# Editing a nanobody against an interleukin-17C-like protein

The target was an interleukin-17C-like protein from Atheriniformes, the silverside fishes, and its sequence may represent a single domain.

Target: MRTCDQLKESRDTCEQAVDDVLKGEKNETNLRSLSPWEYCIDRDVGRFPTDISIARCLCQGCVTDQSNNMDYNSVPVCGQMMVLWRKKCPQNPDKYVVRKYFISVPVGCTCVRPGYTSSHK

Starting nanobody: QVKLEESGGGLVQAGRSLRLSCAASEHTISYPIYGWFRQAPGKERESVAVIQWGSGDTSYADSVKGRFTISRDNAKKTLYLQMNSLKPEDTAVYYCAARKPFDEDNASWGQGTQVTVSS

Here is the predicted structure of the unmutated complex.
Amino acid sequence: MRTCDQLKESRDTCEQAVDDVLKGEKNETNLRSLSPWEYCIDRDVGRFPTDISIARCLCQGCVTDQSNNMDYNSVPVCGQMMVLWRKKCPQNPDKYVVRKYFISVPVGCTCVRPGYTSSHK
Amino acid sequence: QVKLEESGGGLVQAGRSLRLSCAASEHTISYPIYGWFRQAPGKERESVAVIQWGSGDTSYADSVKGRFTISRDNAKKTLYLQMNSLKPEDTAVYYCAARKPFDEDNASWGQGTQVTVSS
């Protein structure tokens, strides 16, 4: 699994995902979804866990009508995750300060109707 | 480091509203702390509002509490500052910033957007 920095979006990736979904031969949920996604690693050495698998949507639209249908949107579904960060104490380098944070982790993608619900301001 | 780009500044009459936006170039889970800062001519840069991206917990400077609202849109990787009931003393260059925990000296900063409030 590549890090998210190494991963590049490509039309071929969406086209391959559409083909995989339409054939229906893959077992993995992310490759059977009408809003297909892939995983990459977010890496931060100051965080525990250092490596977090996150989802990236493979298409902007959704797989309907035998194609990537841009009348719909693939959007990430996020979950909250508690993580820890640490830093050495400036006054005592043998000790660390550790703090808890909540982060919002994309764990997959879902298909939604486009933006008529967004308040433009 | 995350790249940040502010927009939405301009000239506005006192009592009116503006909304600033700050687009982030990459994933926000490595930078859980975002904020808006401002610097008026002849003054030090000051914190305006801070949000923890994941929890949504916010804090505000006393001078803007009740008038300004920080928020974010996770899907668009965008931070917002809604500025209501603007006063001439709100005139400043507004900056967004992102940082990792414990790493205040290595915050990523935007280029800034000018807000001018006329009486």

Residues are numbered sequentially along each chain, without an antibody numbering scheme. All structures and binding effects here were computed, and none was measured in a laboratory.

The site lay mostly on the target's strands. The binder's CDR1 loop reached the target's D42, CDR2 reached Q80, and CDR3 lay across W85 and its neighbors. All three loops touched the target's Y101.

## Round 1: H27Y and F102Y

The binder's H27, in CDR1, grazed the target's C4, while its F102, in CDR3, rested on W85, R86, K87 and V97 through R99. Checked in silico, H27Y with F102Y looked like a downgrade, and the starting design remained the running best.

Y27 packed against the target's S104 and P106 and hydrogen-bonded to the S104 backbone, but Y102 kept only K87 and R99. The added hydroxyl may have suited that partly nonpolar patch poorly.

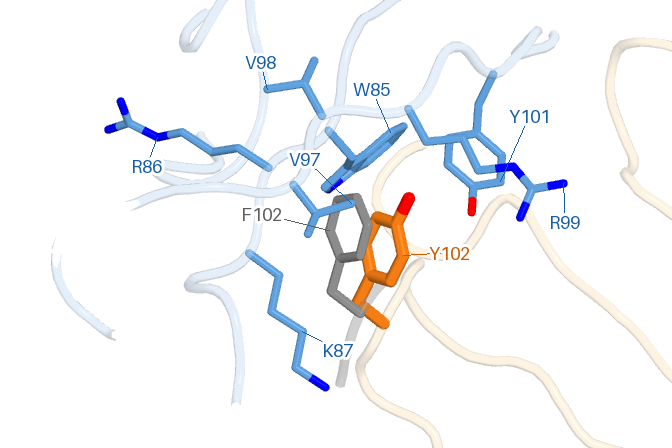
F102Y, with the old side chain in gray, the new one in orange and target residues, including W85, K87 and R99, in blue. In every panel, a dashed line is a polar contact in that particular model; the text counts only contacts that most of the models share.

## Round 2: Q52E and A107P

The binder's Q52, in CDR2, lay against the target's Y101, and A107, in CDR3, had no lasting contact. Carrying Q52E and A107P, the binder was predicted to be stronger, and it became the running best.

E52 hydrogen-bonded to the target's Y101, plausibly because a carboxylate is a good acceptor. P107 touched nothing steadily, though proline may have stiffened the loop. The pose shifted, losing hydrogen bonds to the target's Q80 and S104, so the cause of the gain was uncertain.

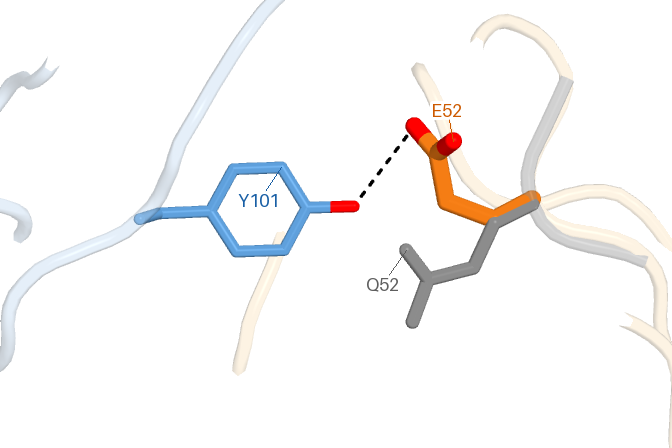
Q52E beside the target's Y101, with the old binder laid onto the new pose.

## Round 3: I33V and K100R

The binder's I33, in CDR1, brushed the target's Y101, and its K100, in CDR3, formed a salt bridge with D44 and leaned on W85. Modelling I33V with K100R suggested much poorer binding, and both edits were dropped.

R100 kept the lysine's contacts, but the shorter V33 lost touch with the target, and the binder's S30 lost a hydrogen bond to the target's D42. These modest changes did not readily explain so large a decline.

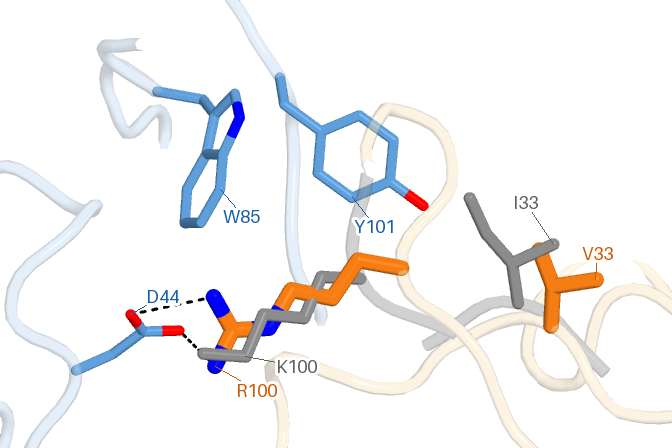
K100R and I33V near the target's D44, W85 and Y101.

## Round 4: F102M and D105E

The binder's F102 now packed against the target's W85, R99 and Y101, while D105, also in CDR3, had no steady partner. With F102M and D105E, predicted engagement of the target waned, and the running best stood.

M102 lay along the target's W85, R86, K87 and R99 and made a backbone hydrogen bond to K87, while E105 stayed free. The pose shifted, however, parting the binder's P32 and E52 from the target's Y101, which may have outweighed the local gains.

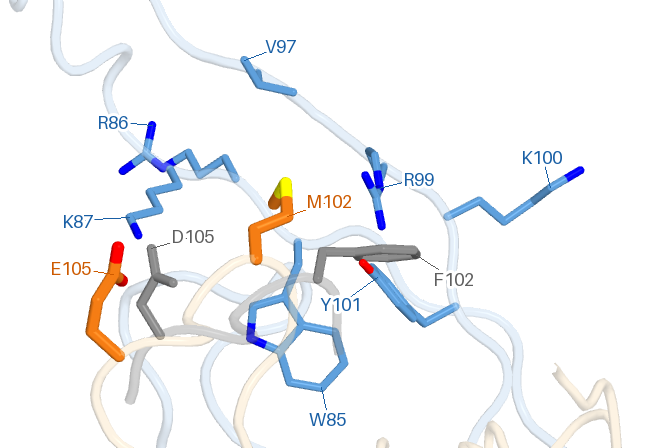
F102M and D105E, shown with target residues including W85, K87 and R99.

## Round 5: K100Y and D105Y

The binder's K100 bridged to the target's D44 and touched W85, whereas D105 had no stable contact. The K100Y and D105Y form was predicted to grip less tightly and was set aside.

Neither tyrosine found a partner. In a shifted pose, the binder's T28 reached the target's D44, but its S30 lost D42 and its P32 lost Y101. Removing the salt bridge probably contributed, although retaining it had not sufficed in round 3.

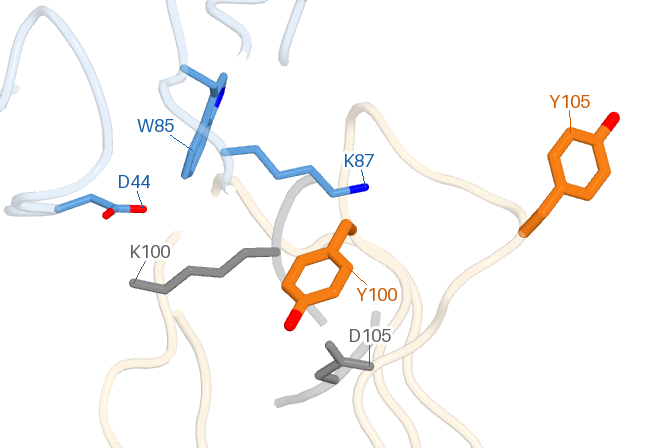
K100Y and D105Y, shown with the target's D44, W85 and K87.

## Round 6: I29H and P101V

The binder's I29, in CDR1, packed against the target's D42, I52, I54 and I103, and its P101, in CDR3, against W85 and Y101. Carrying I29H and P101V, the binder was predicted to bind far worse than the running best, which was retained.

H29 hydrogen-bonded to the target's S104 backbone but gave up I52 and I103. V101 added packing and a backbone hydrogen bond to the target's R99, while the shifted pose broke the D44 salt bridge. New polar bonds apparently could not replace nonpolar packing and proline's rigidity.

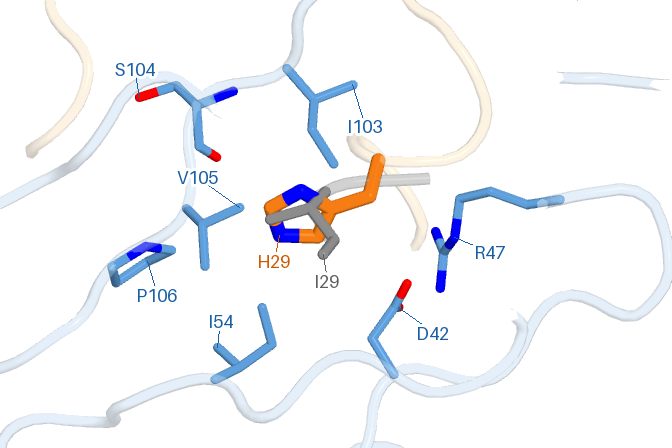
I29H among target residues including D42, I54, I103 and S104.

## Round 7: I29L and F102L

The binder's I29 sat against the target's D42 and three isoleucines, and its F102 against W85, R99 and Y101. In silico, I29L with F102L looked like an upgrade, and this variant became the running best.

L29 kept the target's D42, I54 and I103. L102 packed along the target's W85, R86, K87, V97 and R99, with backbone hydrogen bonds to K87 and Y101. As the pose shifted, the binder's E52 traded the target's Y101 for the backbone of the target's F102, G54 regained Q80, and S30 lost its hydrogen bonds. Compact, branched leucine may have fitted position 102 better than a ring or methionine, though its effect was not isolated.

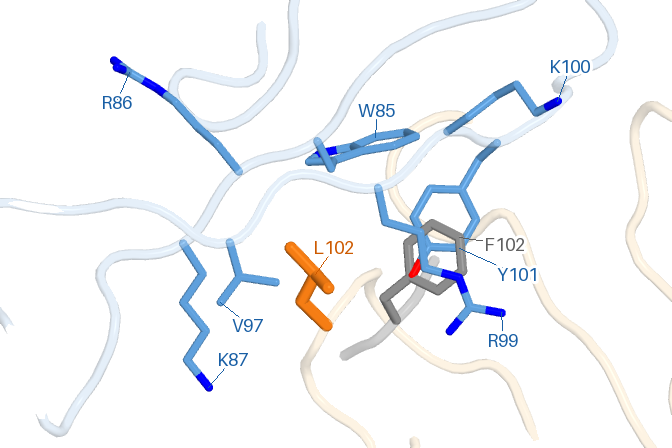
F102L against target residues including W85, K87, V97 and R99.

## Round 8: L29G and G54Y

The binder's L29 touched the target's D42, I54 and I103, while G54, in CDR2, hydrogen-bonded through its backbone to Q80 and the F102 backbone. Carrying L29G and G54Y, the binder was expected to be far weaker, and neither edit was kept.

No reliable pose emerged, so new contacts could not be assigned. Glycine presumably removed nonpolar packing, while tyrosine may have crowded a close approach between backbones.

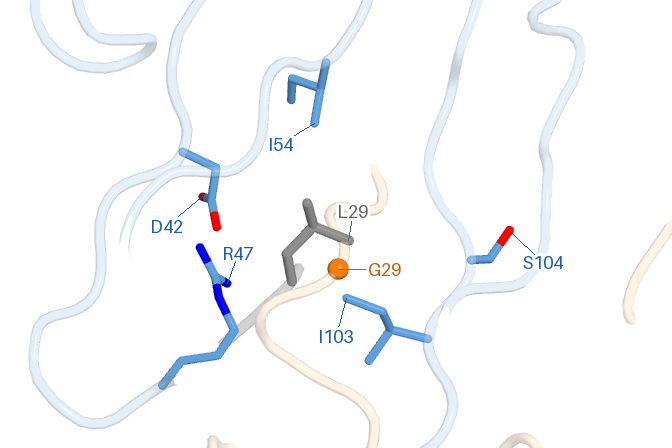
L29G, shown with target residues including D42, I54 and I103.

## Round 9: P32S and E52W

The binder's P32, in CDR1, rested on the target's W85 and Y101, and its E52 packed against the target's F102 and bonded to that residue's backbone. Modelling P32S with E52W suggested much poorer binding, leaving the running best unchanged.

The binder could not be placed with confidence. Serine offers aromatic rings less surface than proline does, and tryptophan may have been too bulky to replace glutamate.

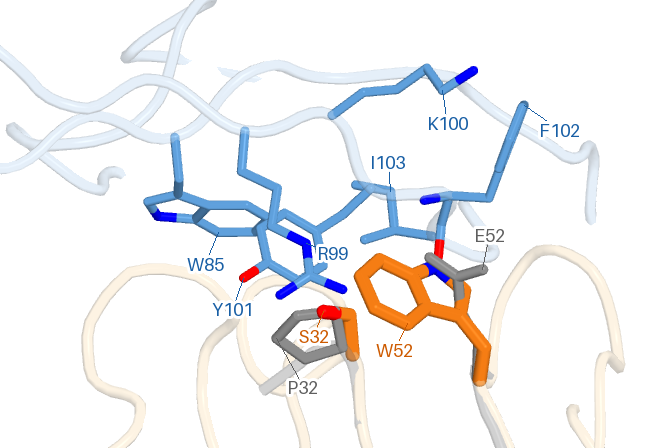
E52W and P32S near the target's W85, Y101 and F102, with the variant laid onto the earlier design's pose.

## Round 10: L29N and E52I

The binder's L29 lay on the target's D42, I54 and I103, and its E52 held the target's F102. Predicted engagement by the L29N and E52I variant fell sharply, and it was discarded.

The pose was again uncertain. A plausible reading was a double mismatch, with a polar amide facing isoleucines and a hydrocarbon replacing a hydrogen-bonding side chain.

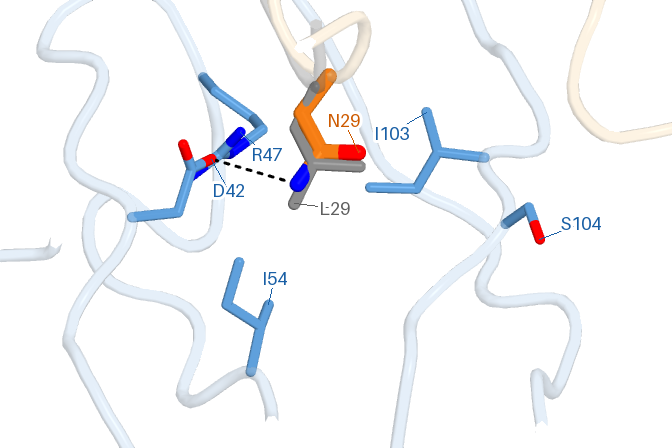
L29N, shown with target residues including D42, I54 and I103.

## Round 11: P32L and N106Q

The binder's P32 touched the target's W85 and Y101, while N106, in CDR3, made no persistent contact. The P32L and N106Q form gripped less tightly in the model and was not carried forward.

L32 kept both rings and added the target's I103, while Q106 remained free. The pose shifted, and although CDR1 gained contacts, the binder's I33 left the target's Y101 and its E52 left F102. The larger side chain may have displaced its neighbors.

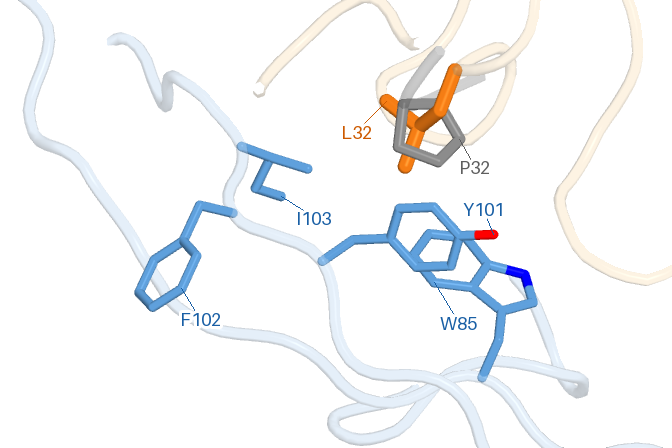
P32L beside the target's W85, Y101, F102 and I103.

## Round 12: S30N and W53S

The binder's S30, in CDR1, only skimmed the target's D44 and W85, as W53, in CDR2, did F102 and S104. Carrying S30N and W53S, the binder was computed to bind far worse, so the running best stayed.

N30 packed against the target's S104, and S53 bonded to the target's F102 backbone. The shifted pose restored the D44 salt bridge, but cost the binder's E52 its hold on the target's F102 and G54 its bond to Q80. The tryptophan may have supported CDR2 despite touching little itself.

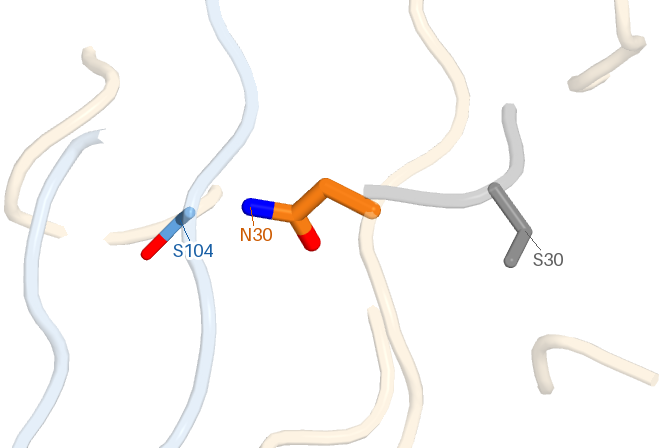
S30N beside the target's S104, with the old binder laid onto the new pose.

## Round 13: S55L and P101M

The binder's S55, in CDR2, lay against the target's F102, and its P101 against W85 and Y101. Checked computationally, S55L with P101M looked like a major downgrade and was dropped.

L55 kept its partner, and M101 added the target's R99. Yet the binder's E52 lost the target's F102, and its I33 lost Y101. Larger side chains at these positions may have disturbed the surrounding fit.

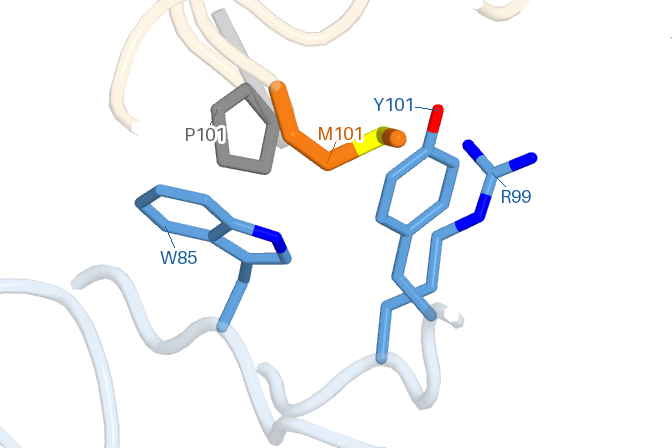
P101M against the target's W85, R99 and Y101.

## Round 14: E26G and S30H

The binder's E26, in CDR1, had no steady contact, and S30 lightly touched the target's D44 and W85. Carrying E26G and S30H, the binder was predicted to be stronger and became the running best.

H30 hydrogen-bonded to the target's D42 and R43 backbone and packed against D44. The binder's H27 also reached the target's D5, and its L29 backbone bonded to R47. Histidine's reach and two ring nitrogens plausibly suited this acidic edge. G26 made no contact, but could have helped by loosening the loop or removing a negative charge.

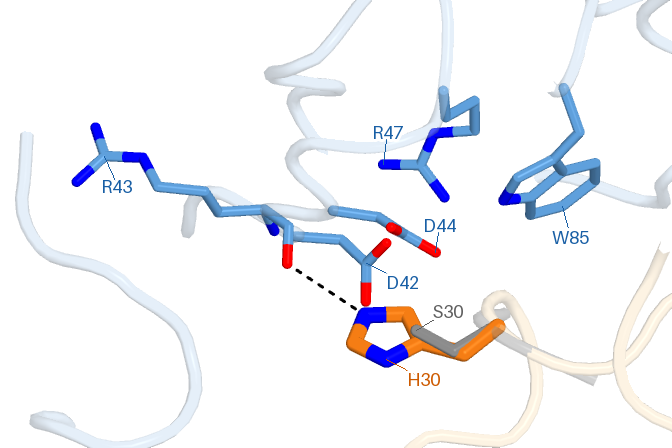
S30H among the target's D42, R43, D44, R47 and W85.

## Round 15: P32E and D103Y

The binder's P32 sat on the target's W85 and Y101, and its D103, in CDR3, grazed K87. Modelling P32E with D103Y suggested much poorer binding, and both were discarded.

The binder adopted a different pose. Y103 hydrogen-bonded to the target's D42, D44 and R47 and packed on D42 and W85, but E32 held nothing. A carboxylate probably suited the aromatic patch poorly.

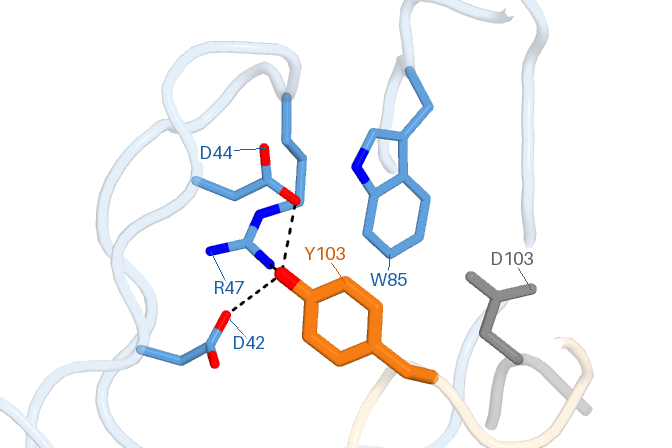
D103Y near the target's D42, D44, R47 and W85, with the old binder laid onto the new pose.

## Round 16: S55I and P101D

The binder's S55 touched the target's F102, and its P101 touched W85 and Y101. With S55I and P101D, predicted engagement dropped steeply, and the running best was unchanged.

I55 kept its contact. D101 formed salt bridges with the target's K87 and R99 and a hydrogen bond to Y101, but no longer packed on the rings. The binder's H30 also lost its bond to the target's D42. Exposed charge pairs, which compete with water, may have been poor compensation.

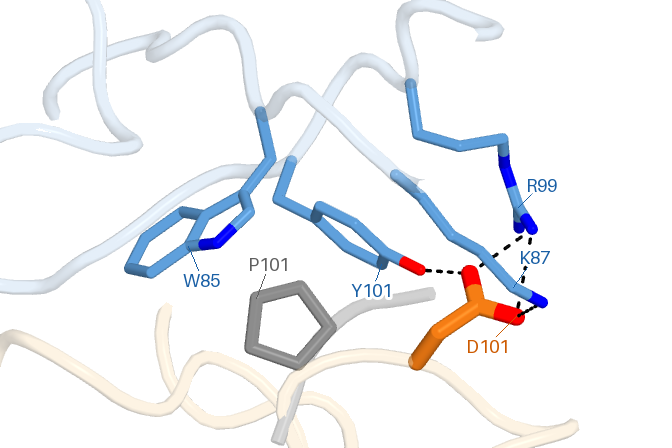
P101D among the target's W85, K87, R99 and Y101.

## Round 17: E52Y and G54V

The binder's E52 and G54 both bonded to the target's F102 backbone, and G54 also to Q80. The E52Y and G54V form was predicted to grip far less tightly and was set aside.

No dependable pose was found. As in rounds 8 and 9, added bulk may have kept CDR2 from the target's strand.

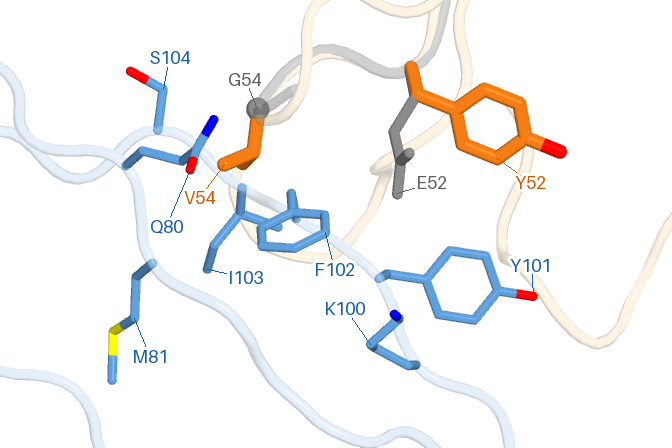
G54V and E52Y near the target's Q80 and F102, with the variant laid onto the earlier design's pose.

## Round 18: L29I and P101S

The binder's L29 packed against the target's D42 and I54 and bonded through its backbone to R47, while its P101 lay on W85 and Y101. Carrying L29I and P101S, the binder was predicted to bind far worse, and the running best stood.

Its placement was unresolved. Earlier designs had accommodated isoleucine at position 29, so losing the proline was the likelier cause.

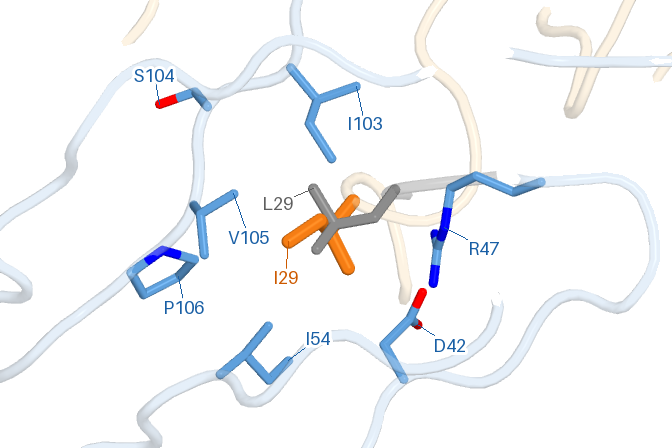
L29I, shown with target residues including D42, R47 and I54.

## What the target wants from a binder

The best design came from round 14 and carried E26G, I29L, S30H, Q52E, F102L and A107P. Its interface was modelled with confidence, and its predicted binding was far better than that of the starting design.

Best design: QVKLEESGGGLVQAGRSLRLSCAASGHTLHYPIYGWFRQAPGKERESVAVIEWGSGDTSYADSVKGRFTISRDNAKKTLYLQMNSLKPEDTAVYYCAARKPLDEDNPSWGQGTQVTVSS

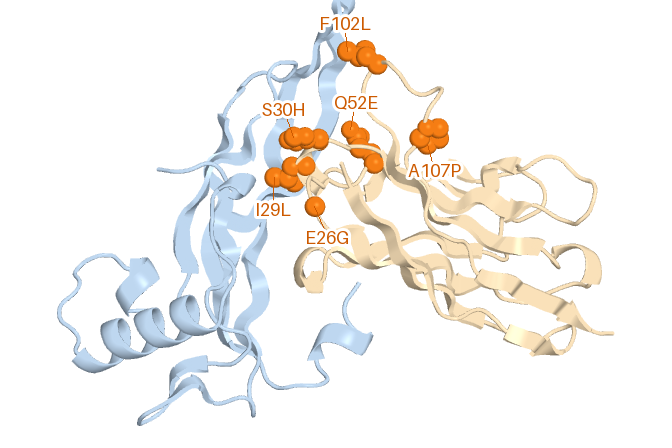
The final complex, with the target in pale blue, the binder in pale orange and side chains that differ from the start as orange spheres.

Because edits came in pairs, preferences at single positions remained inferences. The predictions favored compact nonpolar side chains around the target's W85 and Y101: proline at binder positions 32 and 101, isoleucine at 33 and leucine at 102. Along the target's Q80 and F102, they favored a hydrogen-bonding glutamate at binder position 52, glycine at 54 and a small serine at 55, with tryptophan retained at 53. Near the target's D42, they favored leucine at binder position 29 for packing on I54, and histidine at 30 for hydrogen bonding.

The predictions disfavored replacing either of the binder's prolines at 32 and 101, putting glycine or polar residues at 29, and adding bulk to CDR2. Extra hydrogen bonds and salt bridges did not rescue variants that lost their fit against the target's W85, Y101 and F102.